Student: The target is high mobility group protein dsp1 from Anaeramoeba ignava.

Target sequence: MSSSSNQKNLQKPKRPLSAFLIFCRENRETIKQQNPNMKMSELTKQLAEIWKSLTDEEKQIYQDQAQQLKNEYEIALRDYENQNN

Starting antibody Fv, numbered sequentially along each chain: VH: DVQLQESGPSLVKPSQTLSLTCSVTGDSSDSDRWSWIRKFPGNRLEYMGYVILEDMTIYNPSLKSRISITRDTSKNQYYLDLNSVTTEDTATYYCANDADQYWGQGTLVTVSA VL: DIVLTQSPATLSVTPGNSVSLSCRASQSVSKFLHWYQQKSHESPRLLIKYANRLASGIPSRFRGRGRGTRFRLSINSVETEDFGMYFCQQDHNLLFTFGGGTKLEIK

Predicted starting complex, target first:
């Protein structure tokens, strides 16, 4: 974003997803399809256990995506905060 | 330093259950994902499913009603059971810890009357 | 399911020439796309992991590129040992799938 904006209607950006939450977003439906009657709390626990079992290489792709979202958030947050100056 | 070997029958009759064993030897791997993959006569590969952690399974939906993958950690073995086989299940079956690239040699299973 | 479509189905090449194989995913797999080689009577062999990372022990004439839904495997100066089947495989989600394969054969 090369230009600043002084419009007061900018919304505060939402915090970016973590690497783990990106992993959950991508895999929640697969786990649910494997076990349709599983409660949401059990589903979340299984996703957390699978995440812990991933190798560093497997996690890195999600960590790269999380970093990209964080960079975008930081730009959006700066623009939001600057609208009041 | 991890070695995998498939064992089981080479010939199975239609409607029976195909049962294979993967025996794991050597040093432990970094990955806890233990997979079954098969190659059909036309050279098409199919990821059948895997067991991860102690007992969590992910199966190919096309096989979900017929497939079971289990493990016995005390024997360092894991197993494939495929129920109600047909001639279309004729393939070379591989066991693998494919996250760390350990593969068995493969075993040809023919389904024939 | 994430469907991987490989093209061409068969690719004929004279040794010494370069080739490029295509893999298209039905939805984005980010960089979670891997390339395997399988020769007759052998287990699959990983060539490229995560779209563009050369696997251990693989010659530098193999190169992967792409992200999202479109991926390519390039082989510069094909050698006689390179003939065989090539598969893309995705693990973007926990339901892993293979492409249909490309057969690389001598022209």
């Amino acid at each position: 974003m090369s230009s600043s904006s002084n419009q007061k209607n900018l919304q505060k950006p939402k915090r970016p997803l973590s690497a783990f939450l990106i992993f959950c977003r991508e895999n929640r439906e697969t786990i649910k399809q494997q076990n349709p009657n599983m409660k949401m709390s059990e589903l979340t626990k299984q996703l957390a256990e699978i995440w812990k079992s991933l190798t560093d290489e497997e996690k890195q792709i999600y960590q790269d995506q999380a970093q990209q979202l964080k960079n975008e958030y930081e730009i959006a947050l700066r623009d939001y905060e600057n609208q009041n100056n | 330093d991890v070695q995998l070997q498939e064992s089981g029958p080479s010939l199975v009759k239609p409607s029976q259950t195909l049962s294979l064993t993967c025996s794991v030897t050597g040093d432990s791997s970094d990955s806890d994902r233990w997979s079954w993959i098969r190659k059909f006569p036309g050279n098409r590969l199919e990821y059948m499913g895997y067991v991860i952690l102690e007992d969590m399974t992910i199966y190919n939906p096309s096989l979900k009603s017929r497939i079971s993958i289990t493990r016995d950690t005390s024997k360092n073995q894991y197993y494939l059971d495929l129920n109600s086989v047909t001639t279309e299940d004729t393939a070379t079956y591989y066991c693998a810890n494919d996250a760390d690239q350990y593969w068995g040699q493969g075993t040809l299973v023919t389904v024939s009357a | 399911d994430i469907v991987l479509t490989q093209s061409p189905a068969t690719l004929s090449v004279t040794p010494g020439n370069s080739v490029s194989l295509s893999c298209r995913a039905s939805q984005s797999v980010s960089k979670f796309l891997h390339w395997y080689q399988q020769k007759s009577h052998e287990s699959p062999r990983l060539l490229i992991k995560y779209a563009n990372r050369l696997a251990s022990g693989i010659p530098s004439r193999f190169r992967g590129r792409g992200r999202g839904t479109r991926f390519r495997l390039s082989i510069n100066s094909v050698e006689t040992e390179d003939f065989g089947m090539y598969f893309c495989q995705q693990d973007h989600n926990l339901l892993f799938t293979f492409g249909g394969g490309t057969k690389l054969e001598i022209k």

Tutor: All structures and binding effects here come from computation, not measurement.

Student: What does LC F32Y do?

Tutor: It is predicted to bind much worse than the starting reference. LC F32, in CDR-L1, rests against target I61 and Y62. The mutant has no reliable pose, but the added hydroxyl may simply find no room there.

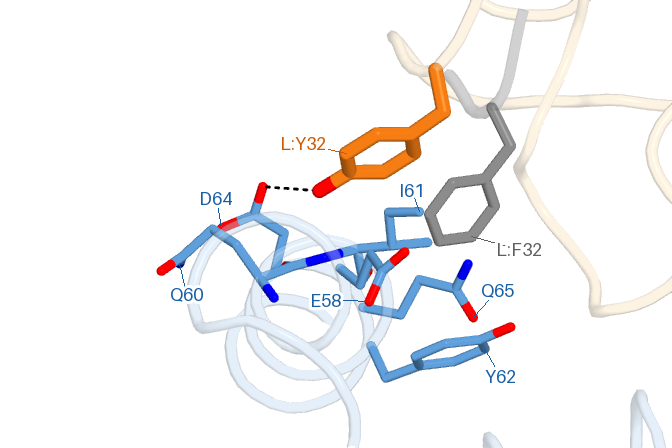
LC F32Y near target I61, Y62 and Q65, with the old side chain gray, the new orange and the target blue. Only one of the repeated predictions is pictured each time, with dashes for its possible hydrogen bonds; the description keeps to bonds found in a majority of the models.

Student: How about HC I58E with LC Y50N and L95E?

Tutor: That is a predicted loss. In the reference, HC I58 lies against target Q34, LC Y50 covers target E57, E58 and I61, and LC L95 grazes target T30. The new pose is uncertain. Removing a ring and bringing two acids to an acidic surface could both hurt.

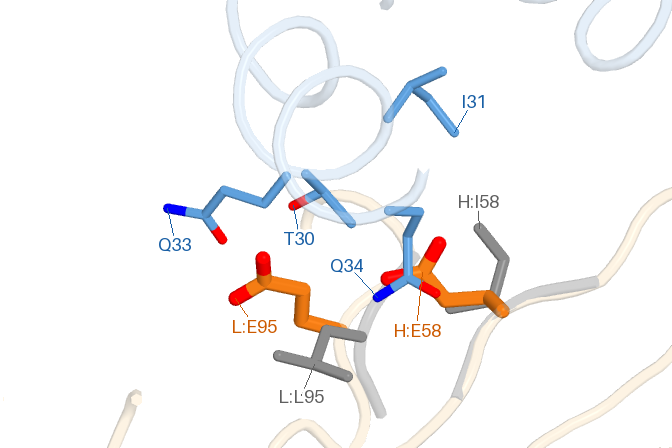
HC I58E and LC L95E, laid onto the reference pose, near target T30, I31 and Q34.

Student: And LC N93R, in CDR-L3?

Tutor: It is predicted to boost binding and becomes the reference. The asparagine only brushed target E26, N27 and T30. Arginine lies along E26, forms a salt bridge with it, and hydrogen-bonds through its backbone to N27 and T30. A long, positive side chain seems to suit this helix-borne acid.

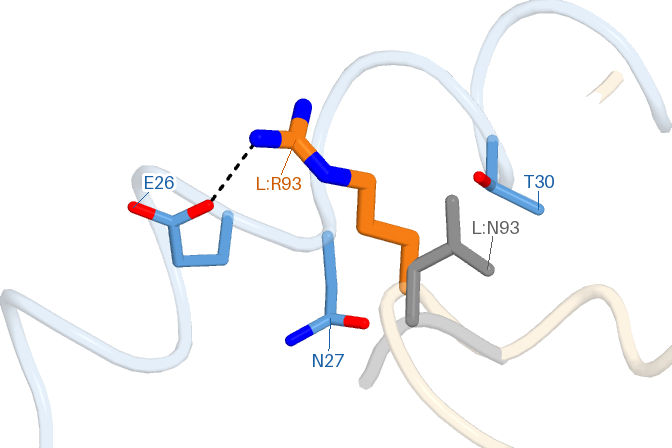
LC N93R beside target E26, N27 and T30.

Student: What if HC S31K joins LC R93N and L94F?

Tutor: The mutant is predicted to bind worse. Reverting LC R93 removes the bridge to target E26, a likely cause. LC F94 keeps leucine's packing with target N27, I31 and I50 and adds F23, but loses the backbone hydrogen bond to N27. HC position 31 makes no lasting contact either way.

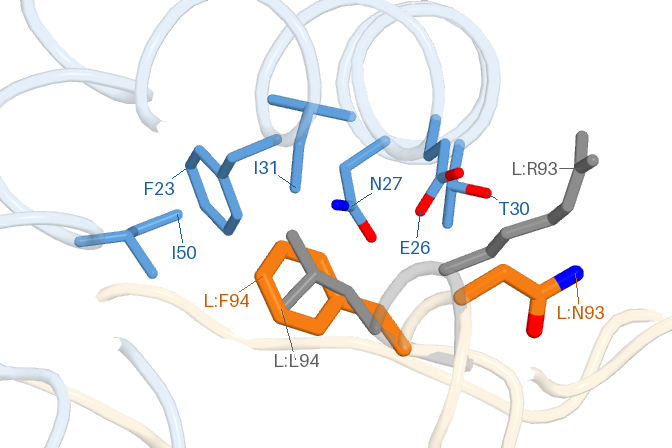
LC L94F and R93N among target F23, E26, N27 and I50.

Student: What comes of HC D98S with LC F32G and H92F?

Tutor: A large predicted gain, so all three enter the reference. LC H92 contacted and hydrogen-bonded to target E26; phenylalanine spans E26, I61 and Y62, with a backbone hydrogen bond to Y62. Glycine at LC 32 gives up most of the old ring's contact with I61 and Y62, perhaps making room for the new ring. LC Q27 now hydrogen-bonds to target E26, and LC S30 switches from target Q65 to the I61 backbone. HC position 98 has no steady contact, though shedding an acid might help. No single mutation can take the credit.

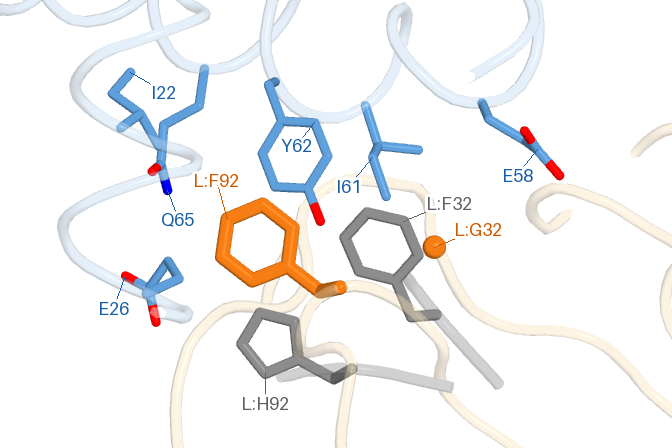
LC H92F and F32G near target E26, I61 and Y62.

Student: How does HC I52L fare with LC Y50G and F92Y?

Tutor: It is predicted to diminish binding sharply. Glycine at LC 50, in CDR-L2, abandons the packing with target E57 and I61. LC Y92 keeps phenylalanine's contacts and adds a hydrogen bond to target Q65, while HC L52 still meets target I50. However, HC L53 leaves target E49 and I50, and LC Q27 loses its bond to target E26.

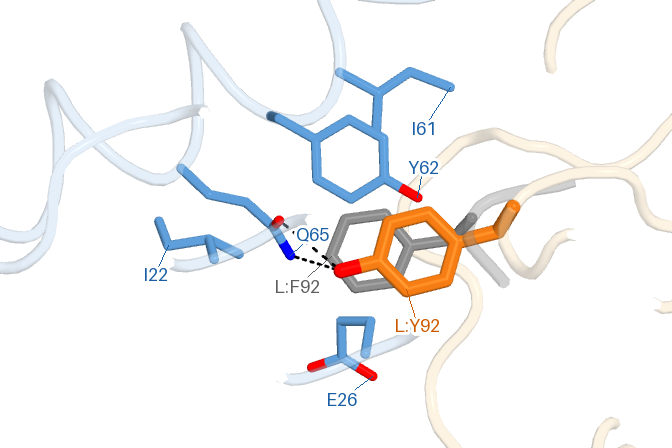
LC F92Y near target E26, I61, Y62 and Q65.

Student: And HC I52L alone?

Tutor: A predicted loss, though smaller than the triple's. Leucine still touches target I50, yet the same HC L53 and LC Q27 contacts disappear. Isoleucine's branching may position its CDR-H2 neighbor. The triple's extra damage presumably came from one or both LC mutations.

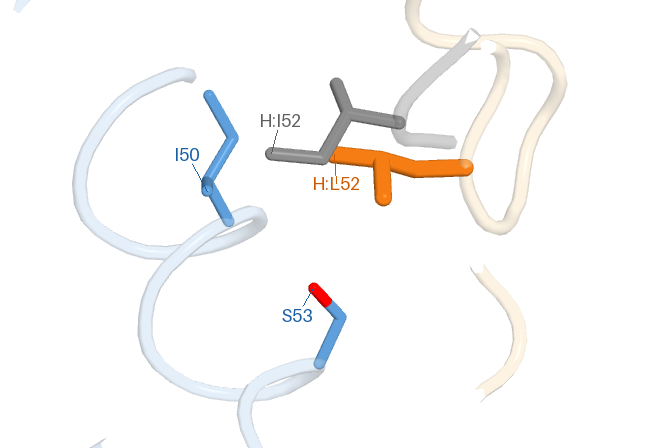
HC I52L beside target I50 and S53.

Student: What about HC M56I and Q101E with LC L95P?

Tutor: Predicted binding falls steeply, and no pose can be trusted. HC M56 lay against target Q46 and I50, where a stiffer, branched residue may fit poorly. HC Q101 had no steady contact and LC L95 hardly any, but added charge or a proline in CDR-L3 could also matter.

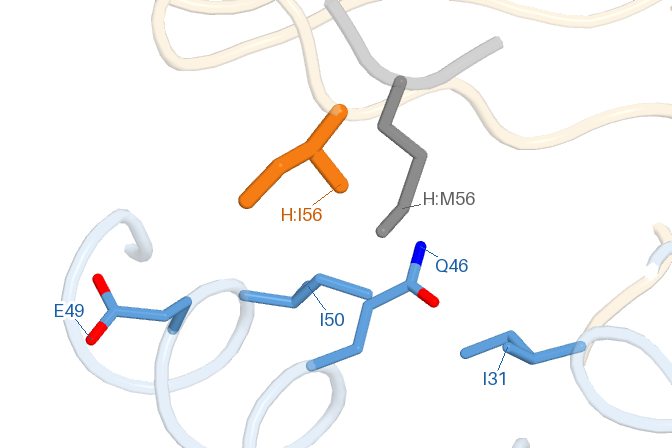
HC M56I near target Q46 and I50.

Student: Suppose we combine HC I58S with LC K49G and D91M?

Tutor: That is predicted to bind much worse, again without a dependable pose. LC K49, a framework residue, formed a salt bridge with target E57 that glycine cannot make. HC I58 only skimmed target T30, I31 and Q34, and LC D91 skimmed target I61 and Y62. The bridge is a plausible culprit, but is not isolated.

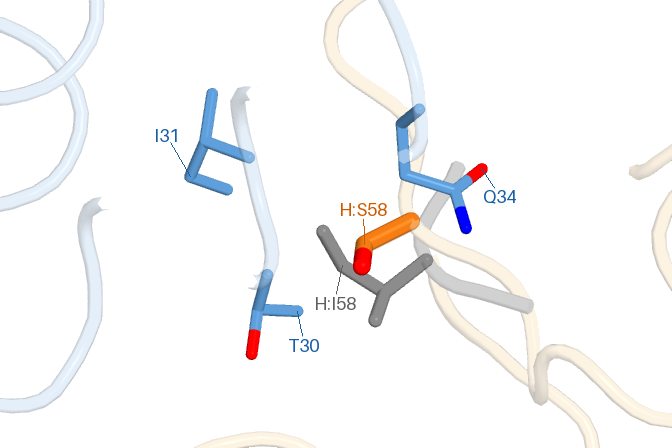
HC I58S near target T30, I31 and Q34.

Student: And HC L53H with LC Y50K and L94S?

Tutor: A large predicted loss. HC L53 packed against target E49 and I50, LC Y50 against target E57 and I61, and LC L94 against target F23, N27 and I50. The mutant's placement is unresolved, but making all three more polar probably weakens the hydrophobic contact.

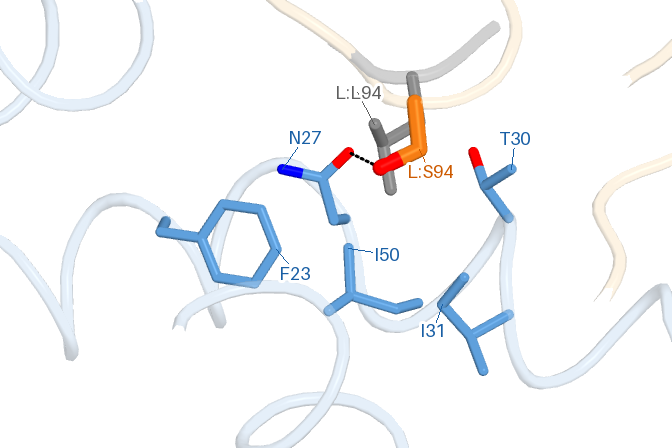
LC L94S near target F23, N27 and I50.

Student: What does LC D91S do by itself?

Tutor: Predicted binding is about unchanged, and the reference stays. Serine, like aspartate, only grazes target I61 and Y62, so the charge here appears dispensable. A new contact between HC L53 and target S53 brings no evident benefit.

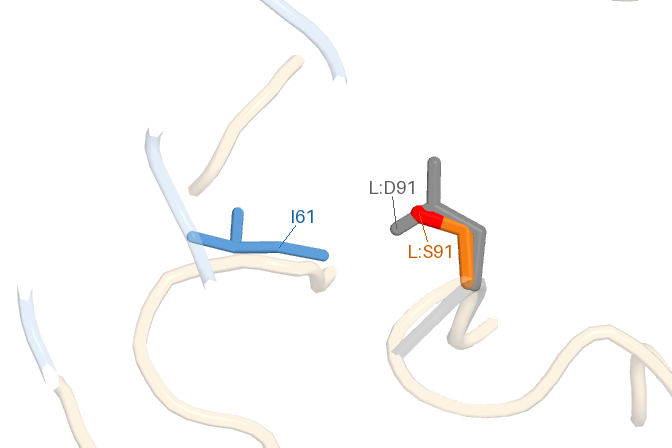
LC D91S beside target I61.

Student: How about HC I58L with LC F92L and L95K?

Tutor: This mutant is predicted to diminish binding greatly. HC L58 sits more firmly on target I31 and Q34, LC L92 keeps phenylalanine's partners, and LC K95 remains marginal at target T30. Apart from LC Q27 losing its bond to target E26, the contacts explain little. Leucine may fill the ring's space less well.

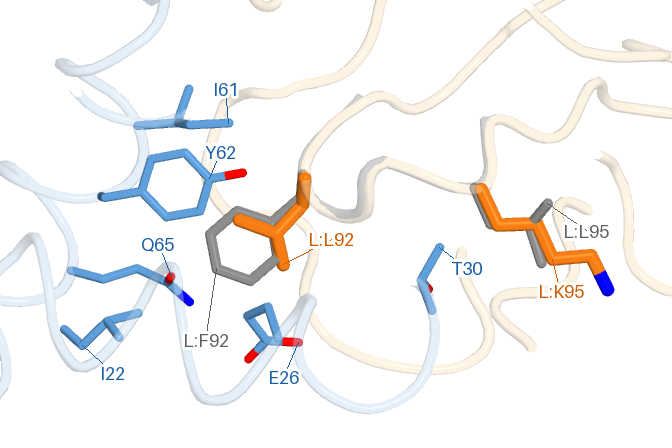
LC F92L and L95K near target E26, T30, I61 and Y62.

Student: And HC A99N, in CDR-H3?

Tutor: There is no real predicted change, so it is not kept. Alanine had no steady contact, whereas asparagine hydrogen-bonds to target E58. That bond may only repay the cost of displacing water.

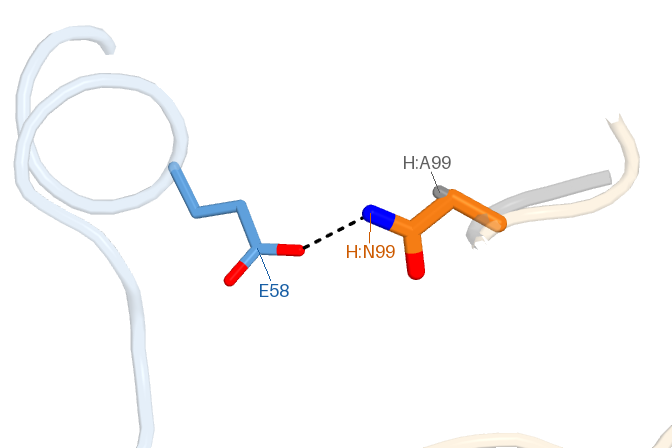
HC A99N beside target E58.

Student: What happens with LC F92K?

Tutor: It is predicted to bind much worse. Lysine still meets target I61 and Y62, and adds a salt bridge to target E26 and a hydrogen bond to target Q65. But LC Q27 and S30 lose their hydrogen bonds, and LC D91 comes near the like-charged target E58. New polar contacts apparently cannot replace a broad, nonpolar ring here.

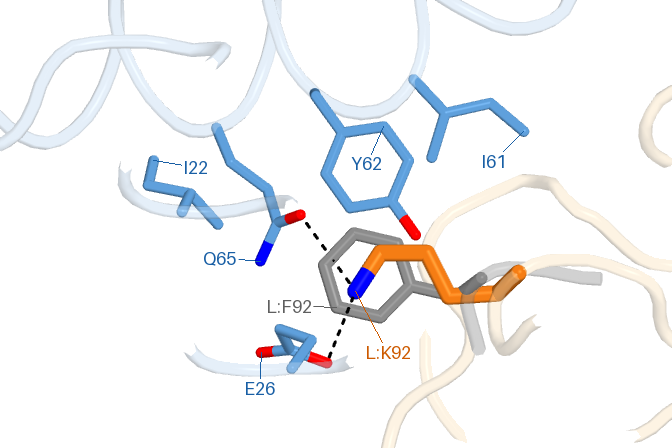
LC F92K near target E26, I61, Y62 and Q65.

Student: And LC G32Q?

Tutor: The predicted loss is large. Glutamine presses on target I61, which glycine scarcely reached, but LC Y50 loses its contact with I61, and the LC Q27 and S30 hydrogen bonds vanish. With LC F92 present, a side chain here seems to crowd its neighbors.

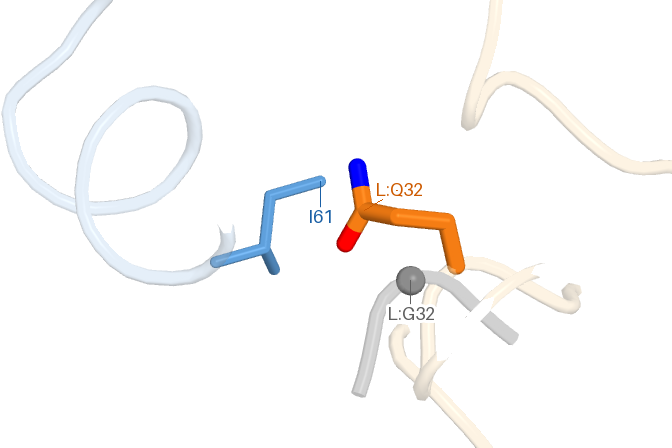
LC G32Q beside target I61.

Student: What about HC M56L and A99I with LC R93N?

Tutor: Together they are predicted to diminish binding markedly. HC L56 keeps methionine's contacts with target Q46 and I50, and HC I99, like alanine, makes no lasting contact. LC N93 gives up the salt bridge to target E26, consistent with the earlier reversion, although the HC mutations may contribute.

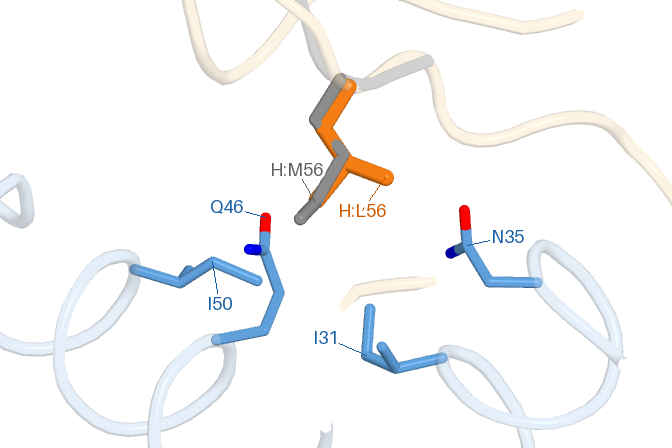
HC M56L near target Q46 and I50.

Student: Which design is best overall?

Tutor: The one carrying HC D98S and LC F32G, H92F and N93R. It has a confidently modelled interface and is predicted to bind much better than the start.

Its sequence: VH: DVQLQESGPSLVKPSQTLSLTCSVTGDSSDSDRWSWIRKFPGNRLEYMGYVILEDMTIYNPSLKSRISITRDTSKNQYYLDLNSVTTEDTATYYCANSADQYWGQGTLVTVSA VL: DIVLTQSPATLSVTPGNSVSLSCRASQSVSKGLHWYQQKSHESPRLLIKYANRLASGIPSRFRGRGRGTRFRLSINSVETEDFGMYFCQQDFRLLFTFGGGTKLEIK

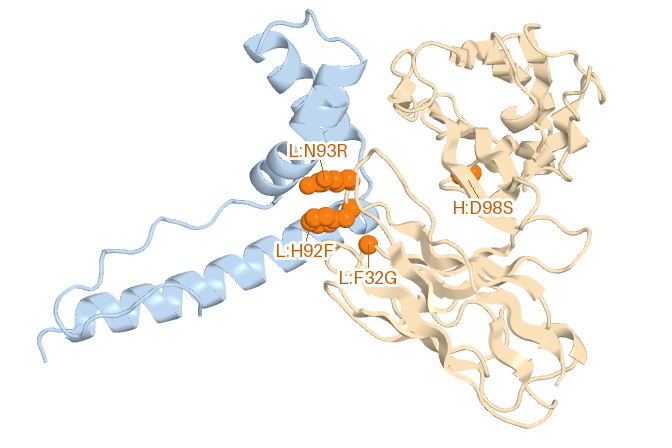
The whole final complex, target pale blue and binder pale orange, with side chains that differ from the start as orange spheres.

Student: So what does this target want from a binder?

Tutor: The predictions favor nonpolar packing flanked by positive charges. Target I61 and Y62 suit phenylalanine at LC 92, with glycine at LC 32 leaving room and LC Y50 covering I61 and E57. Target I50 is met by HC I52, L53 and M56 and by LC L94. Among the acids, target E26 favors arginine at LC 93, while target E57 pairs with LC K49 and R53. HC Y59 and K64 hold the edge at target Q33 and Q34.

The evidence is clearest for HC 52 and LC 32, 92 and 93, where single mutations change predicted binding; LC 91 and HC 99 tolerate small polar residues. The predictions argue against bulk at LC 32, lysine at LC 92, leucine at HC 52, and trading well-fitted packing for extra polar contacts.